The target is a periplasmic heavy metal sensor from Mesonia. Its binding site is a mostly helical surface broken by a short loop, with small, hydrophobic and charged side chains close together.

Target sequence: MMKKYAFFLFFGLLSLGLQAQHQLLLMEATPKIEKKADFESKKIAKLLALGPDERLLVRNALMVHEVQKQKIEKTTWSAARKKAMYDKIDATLTGELANILTPNQFKIFMRYQEDQRQKLRQQQKVENADKIRTQGQTNKF

The starting design, a three-helix minibinder of 63 residues: MSEREEAIRRLARAIAILRAKGREPSPNLLENFREVSEGDGISEKERKDRIEENQLIVQELLQ

Co-folded model of the target and the binder:
């Protein structure tokens, strides 16, 4: 009987620790990160017809991901280690969204993500072409 | 890599990350993984194998 109370208190403390870690990451979000997550979650909710509960869960997942991304960016890790850690947090976000979304919604979301990546790649090509044209006579030393 | 291949890779890794933290993936996550992978002809055995491959990677990454 007395050992059951010690086990219960220990298990309860572990559960609170995991919840506190998630809330600490959310509390690290700057106003800029919050505005970005609010904007993106609104777009996703409209795209997928999410209810308010699902939208909030998506918003929080995006905020945690952005906080973690910025923490990785500020490290002095090698490019290879940063890439491995970016891959980890990207997989975590994908899994959280797959927990929230139905299979049909998830497929639509993955296509949306691919379209955004393709738009960013196209913008980079245009910017690079403009730089070369405007900087035409740059010498390297 | 195709959109489907990338999603399958990320979902297998997500499942491995959850299990490395002592959590079980939800039924909805597992259904999403099954639906995306079946569209690419991947069997239940191959899904399990991909999760196990990622468990090794994740354990080194979380160390």
């Amino acid at each position: 009987m007395m050992k059951k109370y010690a086990f219960f208190l220990f298990f309860g403390l572990l559960s609170l620790g995991l919840q506190a870690q998630h809330q600490l990451l959310l509390m690290e979000a700057t106003p800029k990160i919050e505005k970005k997550a609010d904007f993106e979650s609104k777009k996703i909710a409209k795209l997928l017809a999410l209810g308010p509960d699902e939208r909030l869960l998506v918003r929080n997942a995006l905020m945690v991901h952005e906080v973690q991304k910025q923490k990785i960016e500020k490290t002095t890790w090698s490019a290879a280690r940063k890439k491995a850690m970016y891959d980890k947090i990207d997989a975590t976000l994908t899994g959280e969204l797959a927990n929230i979304l139905t299979p049909n919604q998830f497929k639509i979301f993955m296509r949306y993500q691919e379209d955004q990546r393709q738009k960013l790649r196209q913008q980079q090509k245009v910017e690079n072409a403009d730089k070369i044209r405007t900087q035409g006579q740059t010498n390297k030393f | 890599m195709s959109e489907r291949e990338e999603a399958i890779r990320r979902l297998a890794r997500a499942i491995a990350i959850l299990r490395a933290k002592g959590r079980e993936p939800s039924p909805n996550l597992l259904e999403n993984f099954r639906e995306v992978s079946e569209g690419d002809g991947i069997s239940e055995k191959e899904r399990k194998d991909r999760i196990e491959e990622n468990q090794l990677i994740v354990q080194e990454l979380l160390q």

The site lies between target Arg81 and Arg117, with the loop at Leu101 and Thr102. All structures, and all calls on whether binding rises, falls or holds, are computed rather than measured. Each step makes substitutions in the parent, the best design so far.

## Step 1: Two glutamates

What does R10E/K48E do in binder helices 1 and 3?

Result: Predicted affinity is far lower, and no reliable pose emerges. The parent's Arg10 lies against target Asp90, Ala91 and Thr94 and forms a salt bridge with Asp90, which glutamate would probably repel. Binder Lys48 has no steady target contact, though its effect is not isolated.

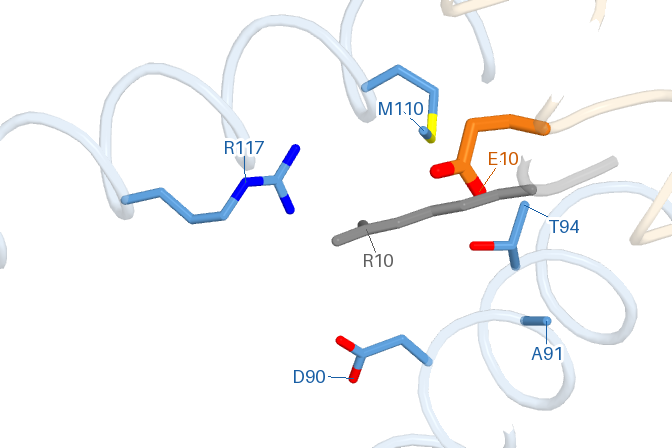
R10E near target Asp90, Ala91, Thr94 and Arg117, with the old side chain gray, the new one orange and target residues blue. In every panel, a dashed line is a polar contact in that particular model; a bond that most other predictions lack is treated as absent in the text.

## Step 2: Tyrosine at 11

How does L11Y fare in helix 1?

Result: Computed binding goes down sharply. Binder Leu11 nestles against target Thr94 and Phe106, where a larger, more polar ring may not fit. The variant cannot be placed with confidence.

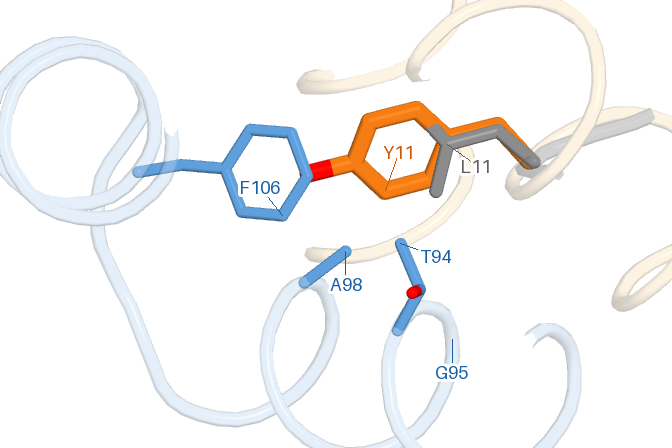
L11Y overlaid on the parent's pose, beside target Thr94, Gly95, Ala98 and Phe106.

## Step 3: Tryptophan at 29

What follows from L29W in helix 2?

Result: It is predicted to be very damaging, leaving no dependable pose. Binder Leu29 rests on target Gly95. Glycine lets helices approach closely, which probably leaves little room for tryptophan.

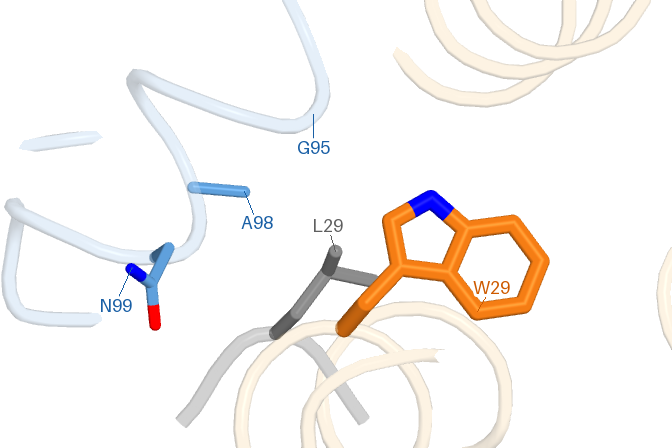
L29W overlaid on the parent's pose, near target Gly95, Ala98 and Asn99.

## Step 4: Positions 10 and 18

What about R10E/L18A, both in helix 1?

Result: Predicted affinity is much lower. Binder Glu10 touches target Ala91 and hydrogen-bonds to Thr94, but the salt bridge to Asp90 gives way to neighbouring negative charges, a likely penalty. Binder position 18 has no steady target contact before or after. Elsewhere, binder Ile17 and Leu62 let go of target Lys88.

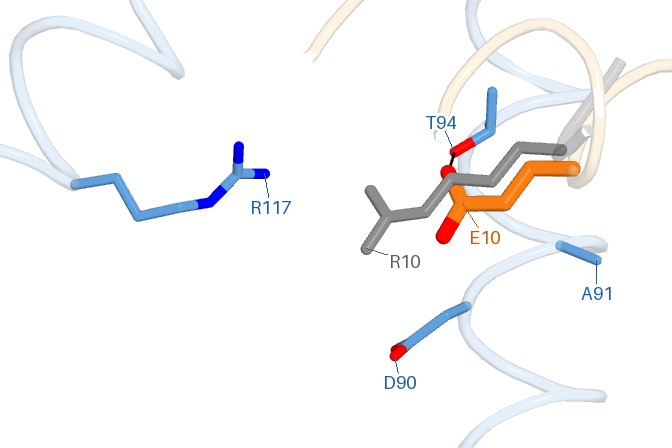
R10E with target Asp90, Ala91, Thr94 and Arg117.

## Step 5: Positions 10 and 36

How does the binder respond to R10H/V36Y?

Result: Computed binding goes down steeply, and the pose is uncertain. Histidine, short and mostly neutral, is unlikely to keep the salt bridge to target Asp90. In helix 2, tyrosine may crowd target Phe106, which binder Val36 touches. Either could be responsible.

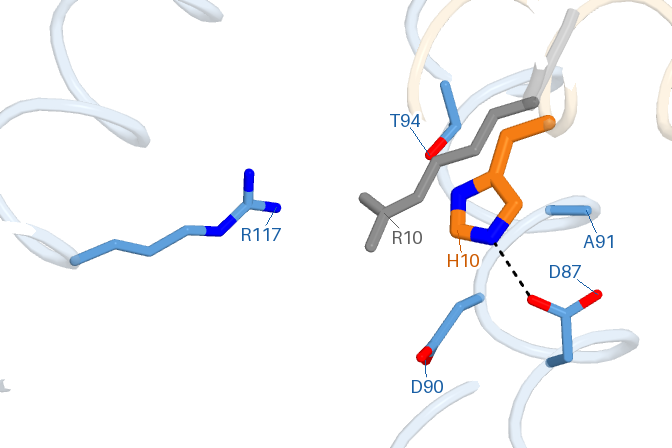
R10H among target Asp87, Asp90, Ala91, Thr94 and Arg117.

## Step 6: Positions 3 and 32

What happens with E3P/N32Y in helices 1 and 2?

Result: The pair is predicted to be highly damaging. The parent's Asn32 hydrogen-bonds to the backbone of target Ala98 and Leu101, whereas Tyr32 lies against Phe106, Lys107 and Met110. Binder position 3 trades target Met110 and Arg111 for Gln118. The pose shifts, and binder Arg10 pairs with target Glu114 in place of Asp90.

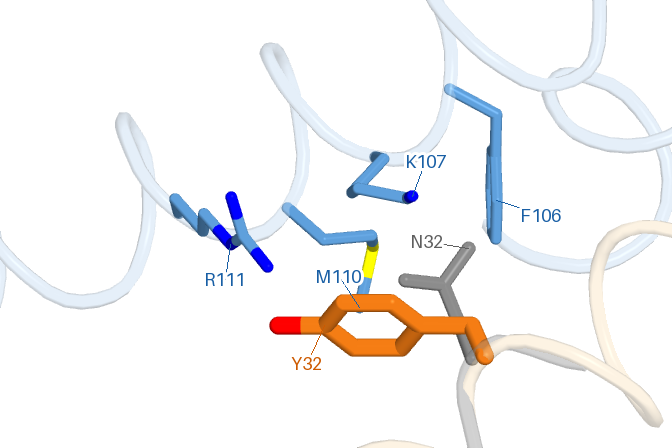
N32Y near target Phe106, Lys107 and Met110, with the parent overlaid on the new pose.

## Step 7: Positions 11 and 28

Where does L11I/N28D lead?

Result: Predicted affinity is far lower, with no trustworthy pose. Binder Asn28, in helix 2, hydrogen-bonds to the backbone of target Ala98, Asn99 and Leu101, and aspartate's side chain cannot donate such bonds. Isoleucine's branching may also fit poorly against target Thr94 and Phe106.

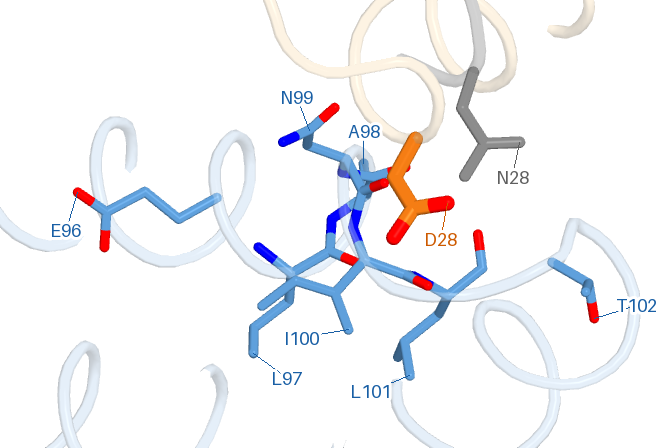
N28D overlaid on the parent's pose, beside target Ala98, Asn99 and Leu101.

## Step 8: Leucine at 32

What does N32L do on its own?

Result: Computed binding goes down heavily, and placement becomes unreliable. Binder Asn32 combines its backbone bonds with packing against target Ala98, Pro103 and Phe106. Leucine has similar bulk but no amide, suggesting that filling the space is not enough.

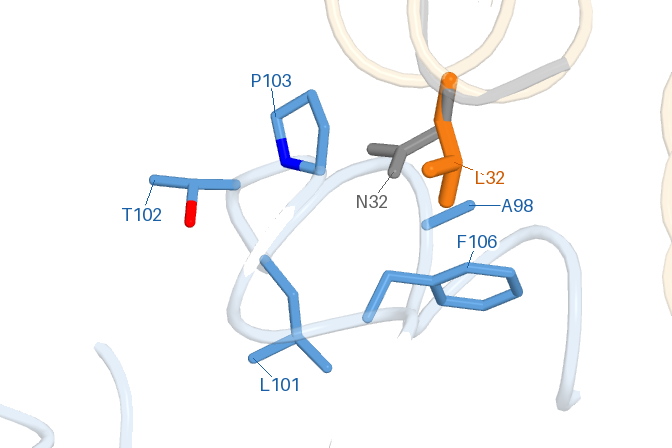
N32L overlaid on the parent's pose, with target Ala98, Leu101, Pro103 and Phe106.

## Step 9: Histidine at 32

How does N32H compare with the parent?

Result: Predicted affinity is much lower, and no convincing pose appears. Histidine can form hydrogen bonds, but its ring probably cannot reproduce asparagine's geometry at the backbone of target Ala98 and Leu101.

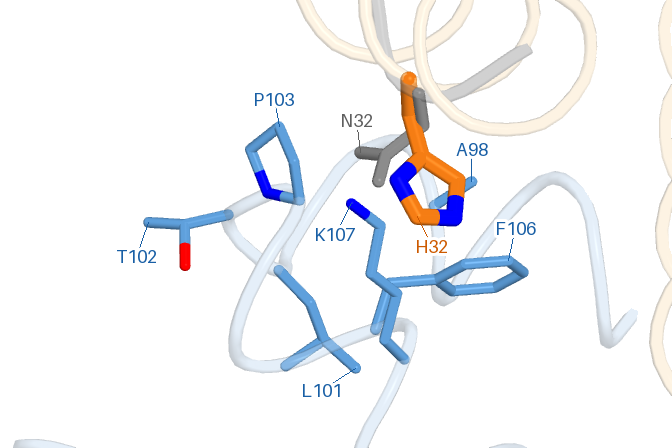
N32H overlaid on the parent's pose, near target Ala98, Leu101, Pro103 and Phe106.

## Step 10: Two leucines

What is the effect of E3L/I17L in helix 1?

Result: The pair is predicted to be tolerated, about level with the parent, and is not carried forward. Binder Leu3 keeps contact with target Met110 and touches Glu114, without the hydrogen bond to Arg111. Binder Leu17 meets target Lys88 as isoleucine does. Both positions seem to allow some variation.

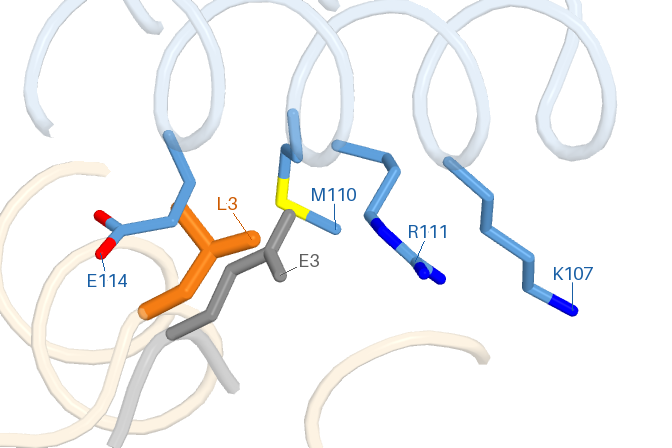
E3L beside target Lys107, Met110, Arg111 and Glu114.

## Step 11: Asparagine at 26

What does S26N do in the loop before helix 2?

Result: It is predicted to be severely damaging. Binder Ser26 hydrogen-bonds to target Asn99, while the variant has no reliable pose. Asparagine could also make hydrogen bonds, so the contacts do not explain the drop.

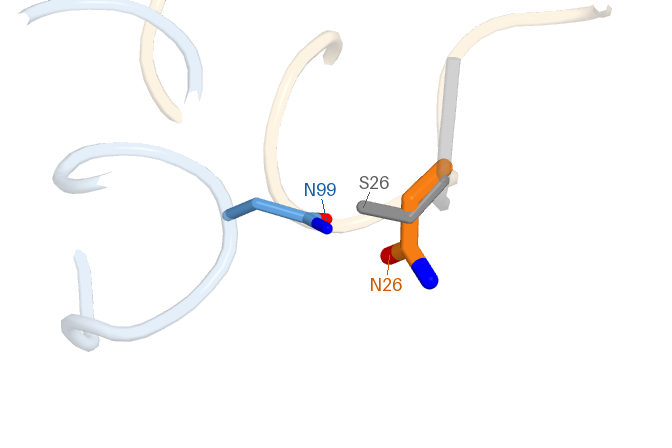
S26N next to target Asn99.

## Step 12: Positions 14 and 26

How does A14L/S26Y turn out?

Result: Computed binding goes down greatly, leaving the pose in doubt. Binder Ala14, in helix 1, only grazes target Ala91 and Gly95. Leucine there might hold the helices apart, or tyrosine might be awkward beside target Asn99.

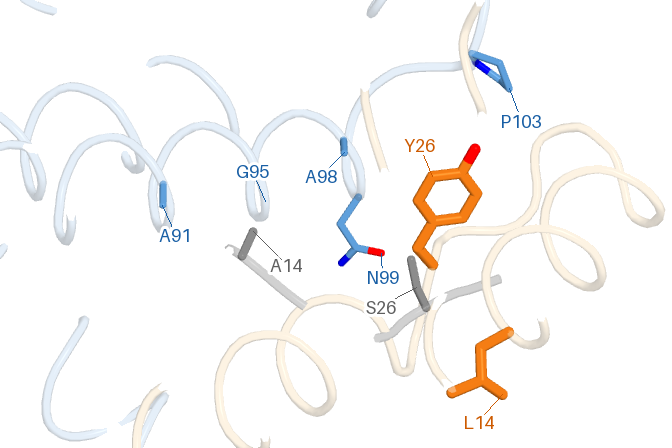
A14L and S26Y with target Ala91, Gly95, Ala98 and Asn99.

## Step 13: Lysine at 32

What comes of N32K?

Result: Predicted affinity is far lower, without a credible pose. Lysine can donate hydrogen bonds, but it is probably too long to meet the backbone of target Ala98 and Leu101 as asparagine does, and its charge is costly to bury.

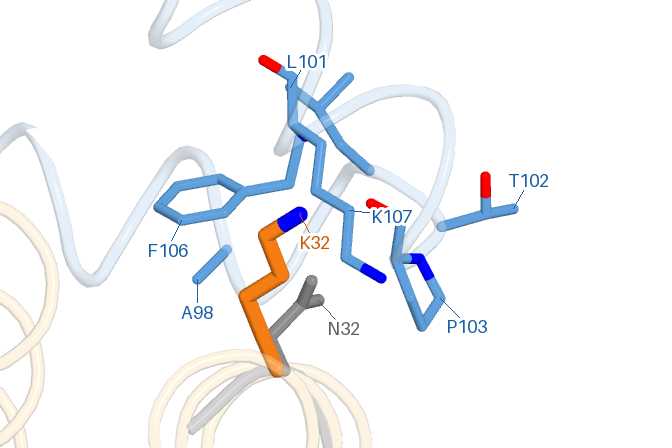
N32K overlaid on the parent's pose, among target Ala98, Leu101, Phe106 and Lys107.

## Step 14: Positions 13 and 32

What does R13K/N32D change?

Result: Computed binding goes down sharply, and no pose is dependable. Aspartate keeps asparagine's shape but lacks its donor for the target backbone, a plausible cause. Replacing binder Arg13, which leans on target Ala91 from helix 1, may contribute.

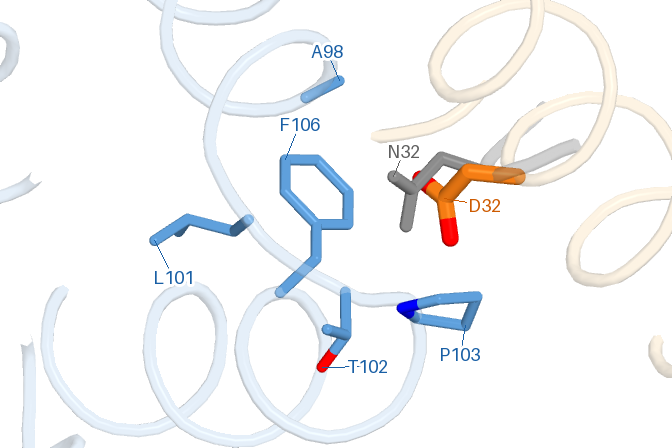
N32D overlaid on the parent's pose, beside target Ala98, Leu101, Pro103 and Phe106.

## Step 15: Alanine at 10

How does R10A fare?

Result: It is predicted to be very damaging, with no secure placement. Alanine cannot form the salt bridge to target Asp90 and offers less surface to Ala91 and Thr94. This lone substitution suggests that losing arginine is costly even without charge reversal.

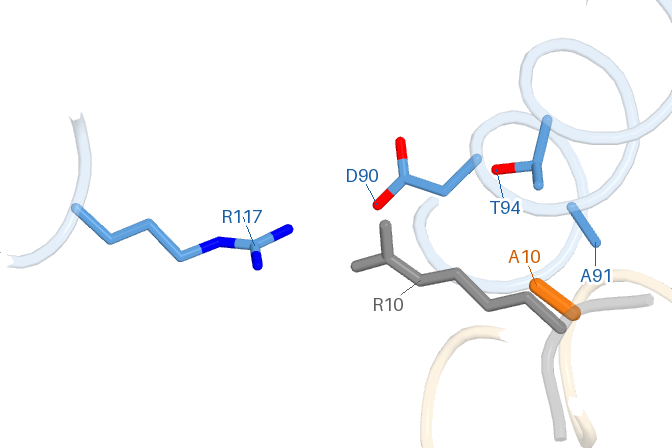
R10A near target Asp90, Ala91, Thr94 and Arg117.

## Step 16: Positions 26 and 62

What happens with S26P/L62N in the loop and helix 3?

Result: Predicted affinity is higher, and this variant becomes the parent. Binder Pro26 rests against target Asn99 in place of serine's hydrogen bond, and binder Asn28 gains packing there too. Binder Asn62 only brushes target Lys88, against which leucine packs, and binder Lys21 no longer sits near that like charge.

Proline may hold the loop in a useful shape, which asparagine and tyrosine would not enforce, but neither substitution is tested alone.

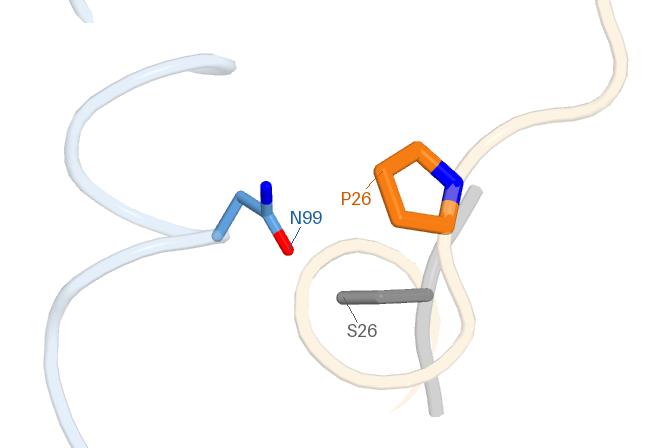
S26P next to target Asn99.

## Step 17: Tyrosine at 33

What does F33Y do in helix 2?

Result: It is predicted to be advantageous and joins the parent. Neither ring has a steady target contact, so the effect is presumably indirect, and its cause is unclear. The backbones of binder Met1 and Glu3 gain hydrogen bonds to target Arg117 and Glu114 respectively, although the two glutamates bring like charges together. Binder Leu61 loses contact with target Ala84.

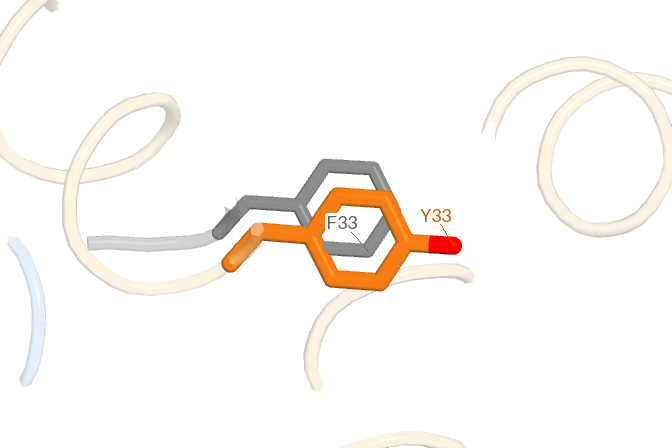
F33Y, with no target residue close enough to draw.

## Step 18: Positions 3 and 32 revisited

How does E3P/N32Y behave in this parent?

Result: Computed binding goes down. The binder adopts a different pose, with Tyr32 against target Phe106, Lys107 and Met110. Its hydrogen bond to target Glu114 replaces those to the Ala98 and Leu101 backbone. Binder Pro3 touches target Gln118 and gives up the salt bridge that Glu3 now makes with target Arg117, so both substitutions may matter.

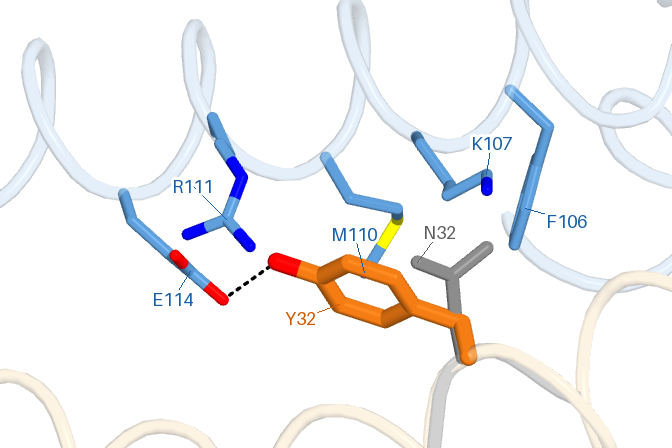
N32Y near target Phe106, Lys107, Met110 and Glu114, with the parent overlaid on the new pose.

## Step 19: Positions 7 and 42

What follows from A7Q/I42L in helix 1 and the loop after helix 2?

Result: Predicted affinity is much lower. Binder Ala7 tucks against target Phe106 and Met110, while Gln7 meets Glu114 in a shifted pose that loses the backbone bonds of binder Met1 and Glu3. Glutamine may be too large and polar for alanine's spot. Binder position 42 has no steady target contact either way, though an indirect effect remains possible.

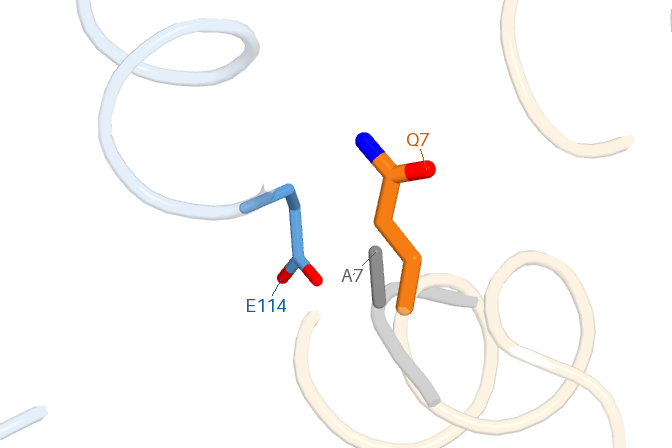
A7Q beside target Glu114, with the parent overlaid on the new pose.

## What this target wants

The best design comes from step 17 and carries S26P/F33Y/L62N. Its predicted affinity is far higher than the starting design's, and its interface is modelled with confidence.

Final sequence: MSEREEAIRRLARAIAILRAKGREPPPNLLENYREVSEGDGISEKERKDRIEENQLIVQELNQ

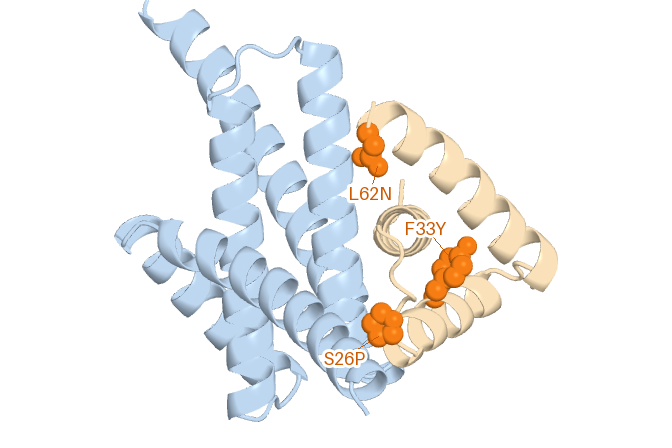
The final complex, with the target pale blue, the binder pale orange and side chains that differ from the start as orange spheres.

The predictions favor arginine at binder position 10, reaching target Asp90, and asparagine at 32, bonding to the backbone of target Ala98 and Leu101. Binder Asn28 appears to play a similar part, though it is changed only in a pair. Around these, the models prefer compact nonpolar side chains: binder Leu11 against target Thr94 and Phe106, Leu29 over target Gly95 and, less certainly, Ala7 and Val36 on target Phe106 and Met110.

The predicted gains come from outside this core, through binder Pro26 together with Asn62, and through Tyr33. Within the core, the predictions argue against removing or reversing the charge at position 10, replacing the amide at 32, or putting large aromatic rings at 11 and 29.